# Side-chain substitutions in a nanobody against an Nmd3 domain protein

A tyrosine on a β-strand offers its broad aromatic ring at the binding site of the target, an Nmd3 N-terminal domain-containing protein from *Noviherbaspirillum*. The site also includes valines, leucines and arginine-bearing helices. All structures and binding effects described here are computed, and none has been measured.

Target sequence: MKSVHPSSPSVQPGRHLEILDEPPHDAQRDAEKTASPAVCTECGAVYSEGHWQWTSAPSHAMQIRCPACRRTAEGRAAAYVTISGQFAQDYTGQVEQMVRDVEHREKSAHPLRRVMAIEPQDGGLDVATTDVRLAHVICDALMDAYDGKLNVDYDEGERVVRVKLLV

Starting nanobody sequence: QVQLVESGGGLVQPGGSLRLSCAASGISSFYFFAGWYRQAPGKQRELVARSLFSISTDYADSVKGRFTISRDNDKSTVYLQMNSLKPEDTAVYYCNIIDTDEDTLGAESSWGQGTQVTVSS

Modelled complex:
Amino acid sequence: MKSVHPSSPSVQPGRHLEILDEPPHDAQRDAEKTASPAVCTECGAVYSEGHWQWTSAPSHAMQIRCPACRRTAEGRAAAYVTISGQFAQDYTGQVEQMVRDVEHREKSAHPLRRVMAIEPQDGGLDVATTDVRLAHVICDALMDAYDGKLNVDYDEGERVVRVKLLV
Amino acid sequence: QVQLVESGGGLVQPGGSLRLSCAASGISSFYFFAGWYRQAPGKQRELVARSLFSISTDYADSVKGRFTISRDNDKSTVYLQMNSLKPEDTAVYYCNIIDTDEDTLGAESSWGQGTQVTVSS
Repeated sequence: MKSVHPSSPSVQPGRHLEILDEPPHDAQRDAEKTASPAVCTECGAVYSEGHWQWTSAPSHAMQIRCPACRRTAEGRAAAYVTISGQFAQDYTGQVEQMVRDVEHREKSAHPLRRVMAIEPQDGGLDVATTDVRLAHVICDALMDAYDGKLNVDYDEGERVVRVKLLV
Repeated sequence: QVQLVESGGGLVQPGGSLRLSCAASGISSFYFFAGWYRQAPGKQRELVARSLFSISTDYADSVKGRFTISRDNDKSTVYLQMNSLKPEDTAVYYCNIIDTDEDTLGAESSWGQGTQVTVSS
């Protein structure tokens, strides 16, 4: 019946969809632990002692692209924060500056916590981050400063956290 | 590898109380979502309570004022305090934690096996 299908094969969008419980060939690469020591060839962050840090790379460090640079290059955020409301509309620049200030502080201690994009929208900003933990700190800072309402959702299919923050 | 173990379920009379615990192992030192879901026979799994970051909680309307979610991050444990229990609270209760995979930065969901809560006289 549905041969489908798939078929046609070479032109095969359905093939990877049909075995969702058994990951495709690339899943082995995604599941591998990060080599230690490693250095990111794009940003210079060094992985050693179980974490990424800003330090000089050892001469024998494996050269890789860190997860944050990979997500940025691929446009695959781990979290999206939609910041809206009357304050966000009236003081968009102040909100954006706070997001950037939080990123700056977090990235100093945690090299892979980055803002991928900040895009103006009607009445606010959309923020994409490489790491949910940065989105968390951003939301904490905005809630502490501007008393807002928070809604958070987790998209299991895409493994993405989506936050709506009304200020 | 993250593993979640629920405990604290059991049989209780209407109006009684139970405290569920969800002990997490293999989790990073920081997790940002923790929640309780339940599934009664013949029904879909539904949200009961979810702690969202450190700053927000979300409760099903049917349990507001009776149930309280809390965390003890030092023990990597999530709790659900259930007071004023009713027969319609009878279900298997599941713990859910979302944490970051340090190798990919992806948000990864983990579930427990469930603990039975039965409310009957």

The nanobody initially uses all three binding loops: CDR1 lies against target V132, R133 and H136, CDR2 meets the strand carrying L150 and V152, and CDR3 stretches from Y154 to P67. Each candidate is built on and compared with the reference, the best design so far.

## F to Y at position 53 and I to V at position 98

This pair is predicted to be deleterious. In CDR2, F53 rests among target V132, H136, C139, L150, V152 and V163, whereas Y53 keeps only H136 as the pose shifts. In CDR3, V98 still meets target Y154. The added hydroxyl may suit this largely nonpolar patch poorly, although neither substitution is tested alone.

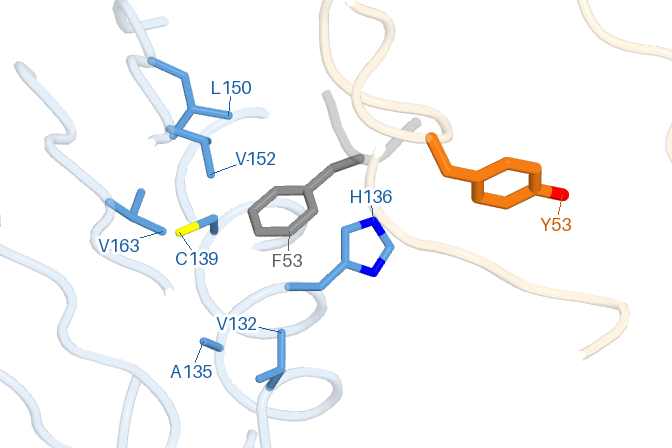
F to Y at position 53, with the old side chain in gray, the new in orange and target residues, including V132, H136 and V152, in blue. The close-ups each come from a single predicted structure, whose polar contacts are dashed; the text counts only contacts that most of the models share.

## F to L at position 53 and T to Q at position 100

The candidate comes out ahead in the prediction, and both substitutions enter the reference. L53 remains nonpolar but touches only target H136 and V152. In CDR3, T100 merely leans on target R133, whereas Q100 hydrogen-bonds to the backbone of T130 and V132, contacts D131 and bonds to R133 through its own backbone.

In the shifted pose, binder R50 gains a salt bridge to target D153, while binder D103 leaves target K33 and T34. Glutamine's longer reach plausibly helps, but the credit cannot be divided.

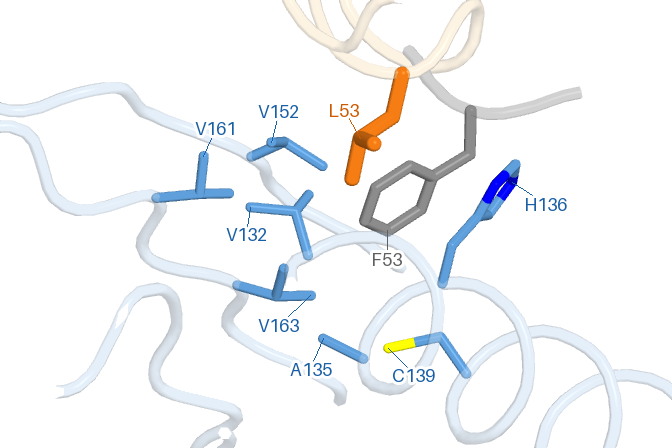
F to L at position 53, beside target V132, H136, C139 and V152.

## A to F at position 107

The modelled interaction gets stronger, and F107 is carried forward. In the reference, this CDR3 alanine offers only a backbone hydrogen bond to target R159. Phenylalanine instead lies against A78, V132, Y154 and R159, probably burying nonpolar surface that a methyl group cannot reach. The gain comes despite a shift that brings binder D58 near the like-charged target D153.

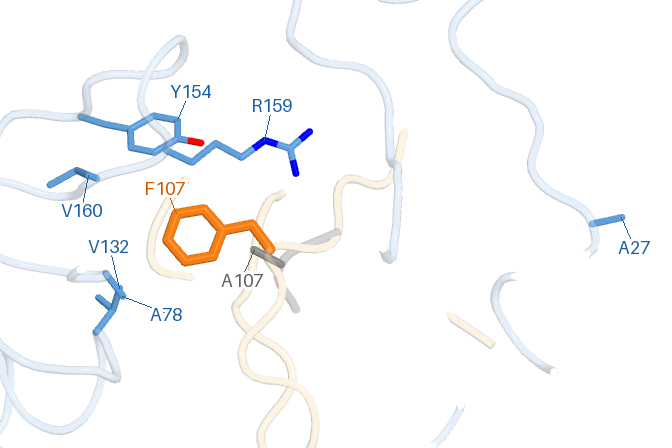
A to F at position 107, among target A78, V132, Y154 and R159.

## I to W at position 98 and F to E at position 107

This candidate falls far behind in the prediction. It cannot be placed reliably on the target, so its contacts are unknown. Tryptophan may crowd target Y154, where I98 sits, and glutamate would put a charge on the largely nonpolar surface that F107 covers. Either or both could be responsible.

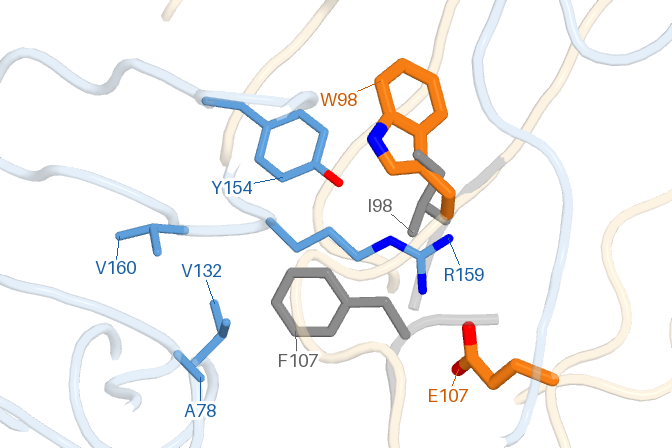
I to W at position 98 and F to E at position 107, laid onto the reference pose near target A78, V132, Y154 and R159.

## L to P at position 105

The proline variant is predicted to bind more weakly. L105 in CDR3 nestles among target P67, A68, R71, L112 and D131. Proline preserves the backbone hydrogen bond to R71 but packs against P67 alone. Its compact ring probably fills the space less well and may also constrain the loop.

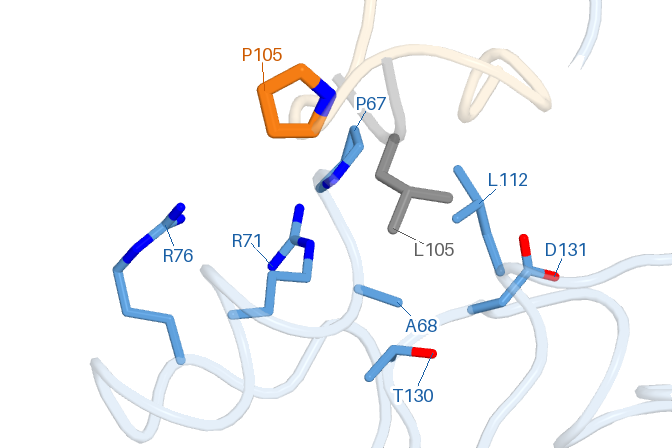
L to P at position 105, with target P67, A68, R71 and L112.

## E to H at position 108

This substitution is predicted to be neutral, and the reference stands. Neither residue at this CDR3 position holds a persistent contact with the target, which may explain the tolerance. The pose moves and binder D99 loses a salt bridge to target R133, without evident net cost.

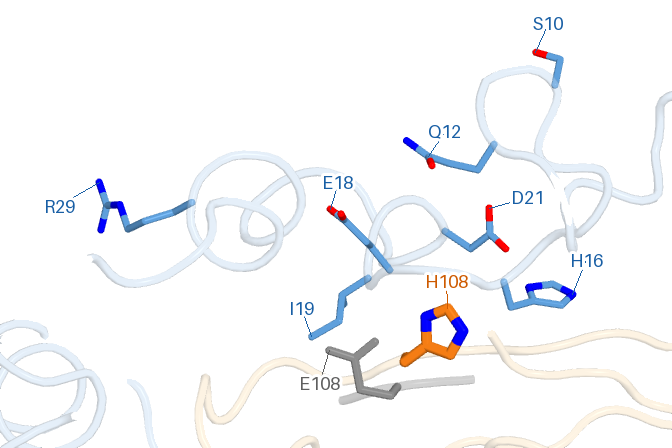
E to H at position 108, with target H16, E18 and I19.

## S to T at position 56 and I to L at position 98

Together these leave the modelled interaction about the same, and neither is kept. T56 in CDR2, like serine, touches target V152 and hydrogen-bonds to its backbone. L98 takes over isoleucine's contact with target Y154. Both appear to conserve the chemistry their positions use.

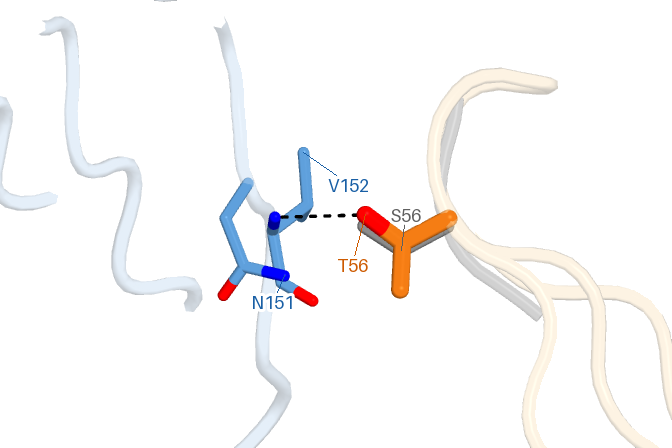
S to T at position 56, beside target N151 and V152.

## S to T at position 56 alone

The single substitution comes out level in the prediction. Packing and hydrogen bonding to target V152 persist, so the extra methyl group seems to add little. Comparison with the preceding candidate suggests that leucine at position 98 is also roughly neutral.

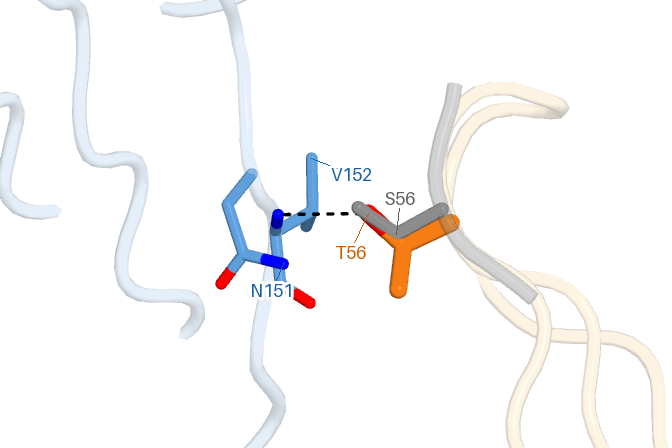
Target N151 and V152 alongside S to T at position 56.

## E to T at position 108

Predicted binding is essentially unchanged. Threonine, like glutamate, finds no lasting partner on the target. A shift gives binder F107 a backbone hydrogen bond to target R159, but no overall advantage. As with histidine, the negative charge here appears dispensable.

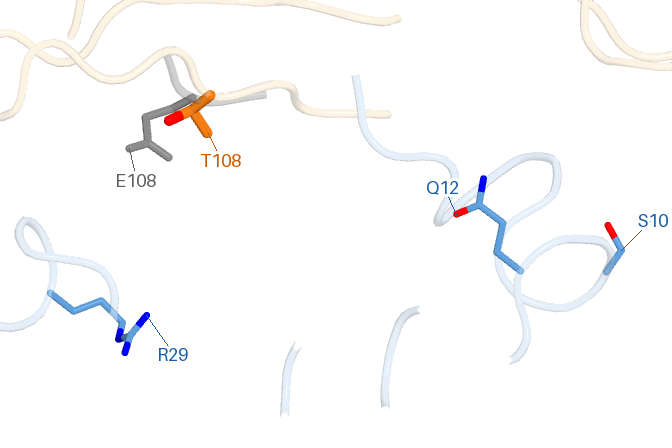
E to T at position 108, with target S10, Q12 and R29.

## D to E at position 103

Lengthening this CDR3 side chain is predicted to be neutral. In the reference, D103 lies against target H51 and W52 and forms hydrogen bonds with W52 that involve the backbone. E103 keeps those bonds and adds one to H51, but stops packing against W52. The gain and loss may offset each other.

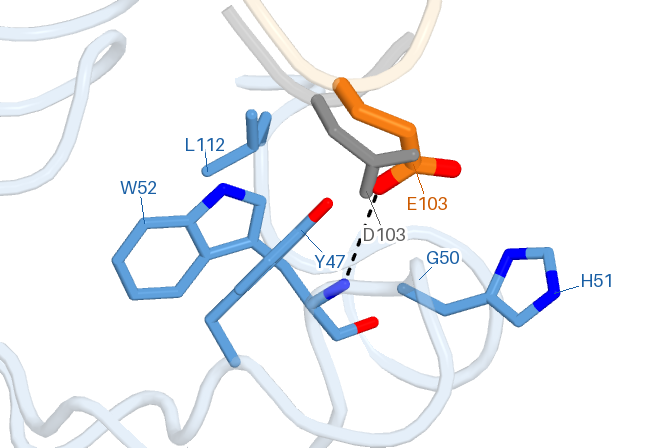
D to E at position 103, near target Y47, H51 and W52.

## S to T at position 56 and S to N at position 109

The prediction places this pair about even with the reference. T56 again reproduces serine's contacts with target V152. In CDR3, neither S109 nor N109 engages the target consistently, so the new amide apparently has little to contribute, even though the pose shifts.

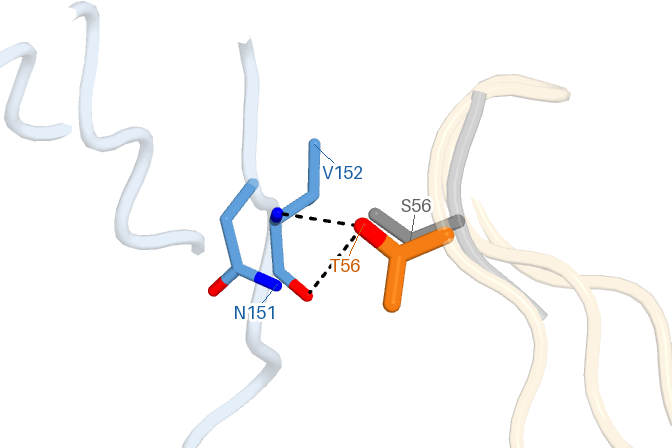
S to T at position 56, next to target N151 and V152.

## F to R at position 30 and L to V at position 105

With these substitutions the modelled interaction gets weaker. F30 in CDR1 rests on target R133 and H136, whereas R30 makes no stable contact, perhaps because R133 repels it. The loop's contacts rearrange, with binder Y31 taking up R133 and H136 while binder F32 loses target V132, Y154 and V161. The shorter V105 retains target P67, R71 and L112 but gives up A68 and D131. Either substitution could account for the decline.

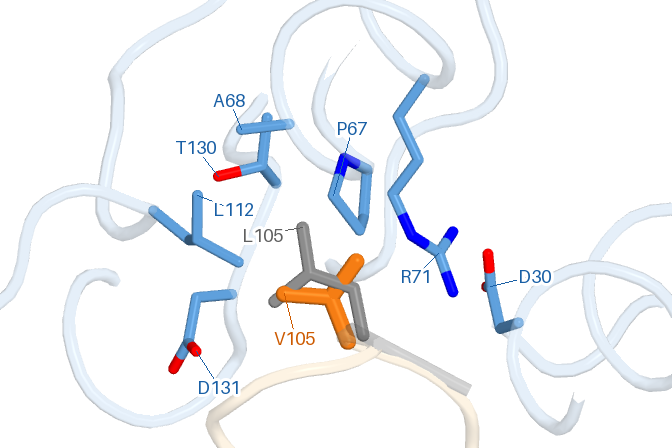
L to V at position 105, among target P67, A68, R71, L112 and D131.

## Q to F at position 100

An aromatic ring here is predicted to be deleterious. F100 packs against target A78, D131 and V132, but the hydrogen bonds to T130, V132 and R133 disappear. As the pose moves, binder F32 also loses target V132, and binder L53 loses H136. Nonpolar contact seems a poor replacement for an amide that pairs with the target backbone.

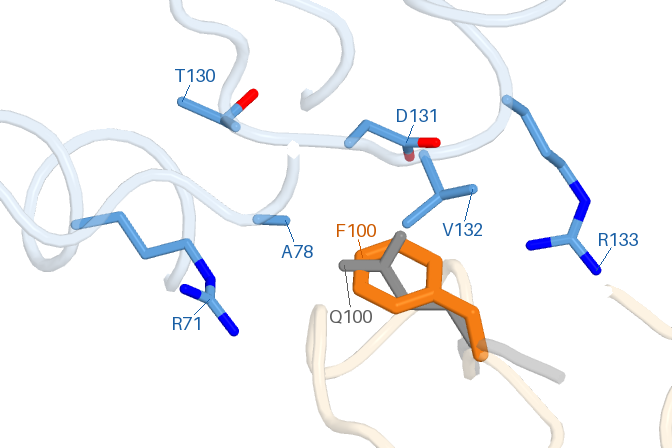
Q to F at position 100, with target A78, T130, D131, V132 and R133.

## D to E at position 101

The candidate is predicted to bind about as tightly as the reference. Both acidic side chains only graze target R133 from this CDR3 position. The charge is conserved, and the extra length yields no firmer contact.

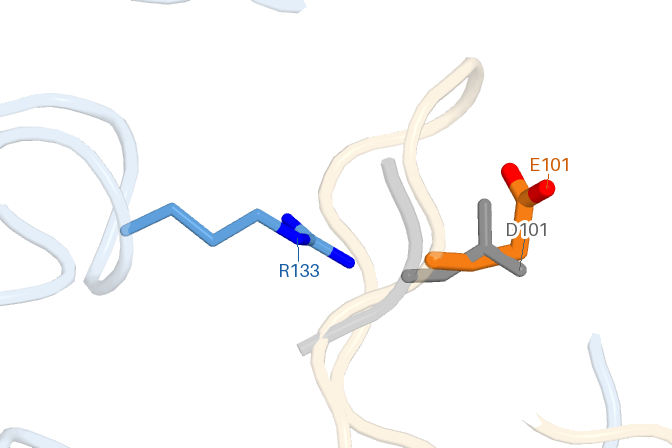
D to E at position 101, near target R133.

## L to A at position 52

Shortening this CDR2 residue puts the candidate behind in the prediction. L52 spans target V152, D153 and Y154, while alanine reaches only V152. In the shifted pose, binder I55 and S56 lose their packing and hydrogen bond, respectively, to V152. Leucine may therefore both cover the strand and help seat its neighbours.

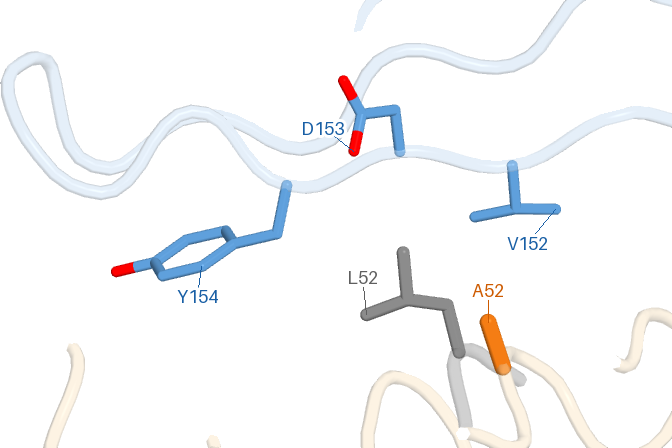
L to A at position 52, against target V152, D153 and Y154.

## D to S at position 103

Removing this charge is predicted to be neutral. Serine gives up aspartate's packing against target H51 and W52, instead touching Y47 and hydrogen-bonding to the backbone of G50. The bond from the binder backbone to W52 survives with aspartate, glutamate and serine alike, which may explain the tolerance.

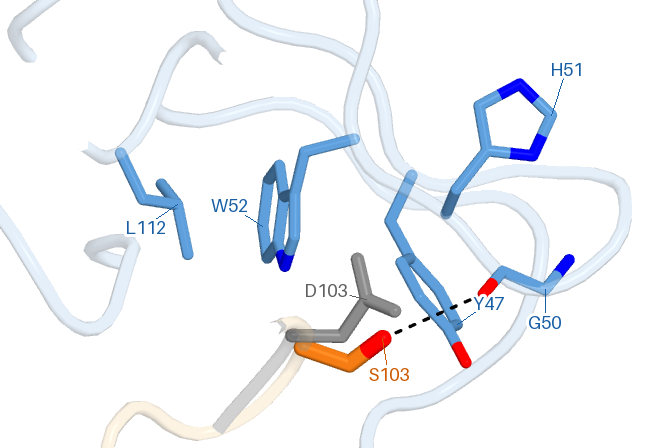
D to S at position 103, with target Y47, G50, H51 and W52.

## The substitutions in combination

The best design carries F to L at position 53, T to Q at position 100 and A to F at position 107. It comes out far ahead of the starting nanobody in the prediction, and its interface is modelled with confidence.

Final sequence: QVQLVESGGGLVQPGGSLRLSCAASGISSFYFFAGWYRQAPGKQRELVARSLLSISTDYADSVKGRFTISRDNDKSTVYLQMNSLKPEDTAVYYCNIIDQDEDTLGFESSWGQGTQVTVSS

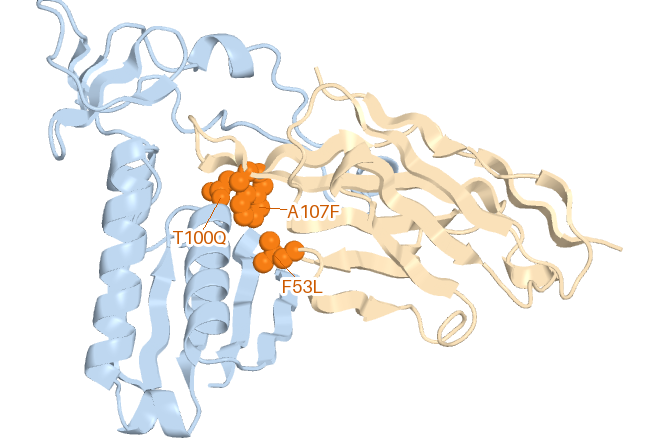
The whole final complex, with the target in pale blue, the binder in pale orange and the side chains that differ from the start as orange spheres.

## What the target asks of a binder

The predictions favor nonpolar packing combined with hydrogen bonds to the target backbone. In CDR3, this means phenylalanine at position 107 against target V132 and Y154, leucine at 105 beside P67 and L112, and glutamine at 100 to pair with the backbone of T130 and V132. In CDR2, they favor leucine at 52 along the strand from V152 to Y154. A nonpolar residue at 53 and phenylalanine at 30 also appear suitable, though that evidence comes from paired substitutions.

Binder positions 56, 101, 103, 108 and 109 tolerate the alternatives tried without predicted gain, and position 98 accepts leucine. The predictions disfavor alanine at 52, proline at 105 and phenylalanine at 100. They also count against the pairs Y53 with V98, R30 with V105 and, most strongly, W98 with E107, which suggests keeping new charge and excess bulk away from the packing around target Y154.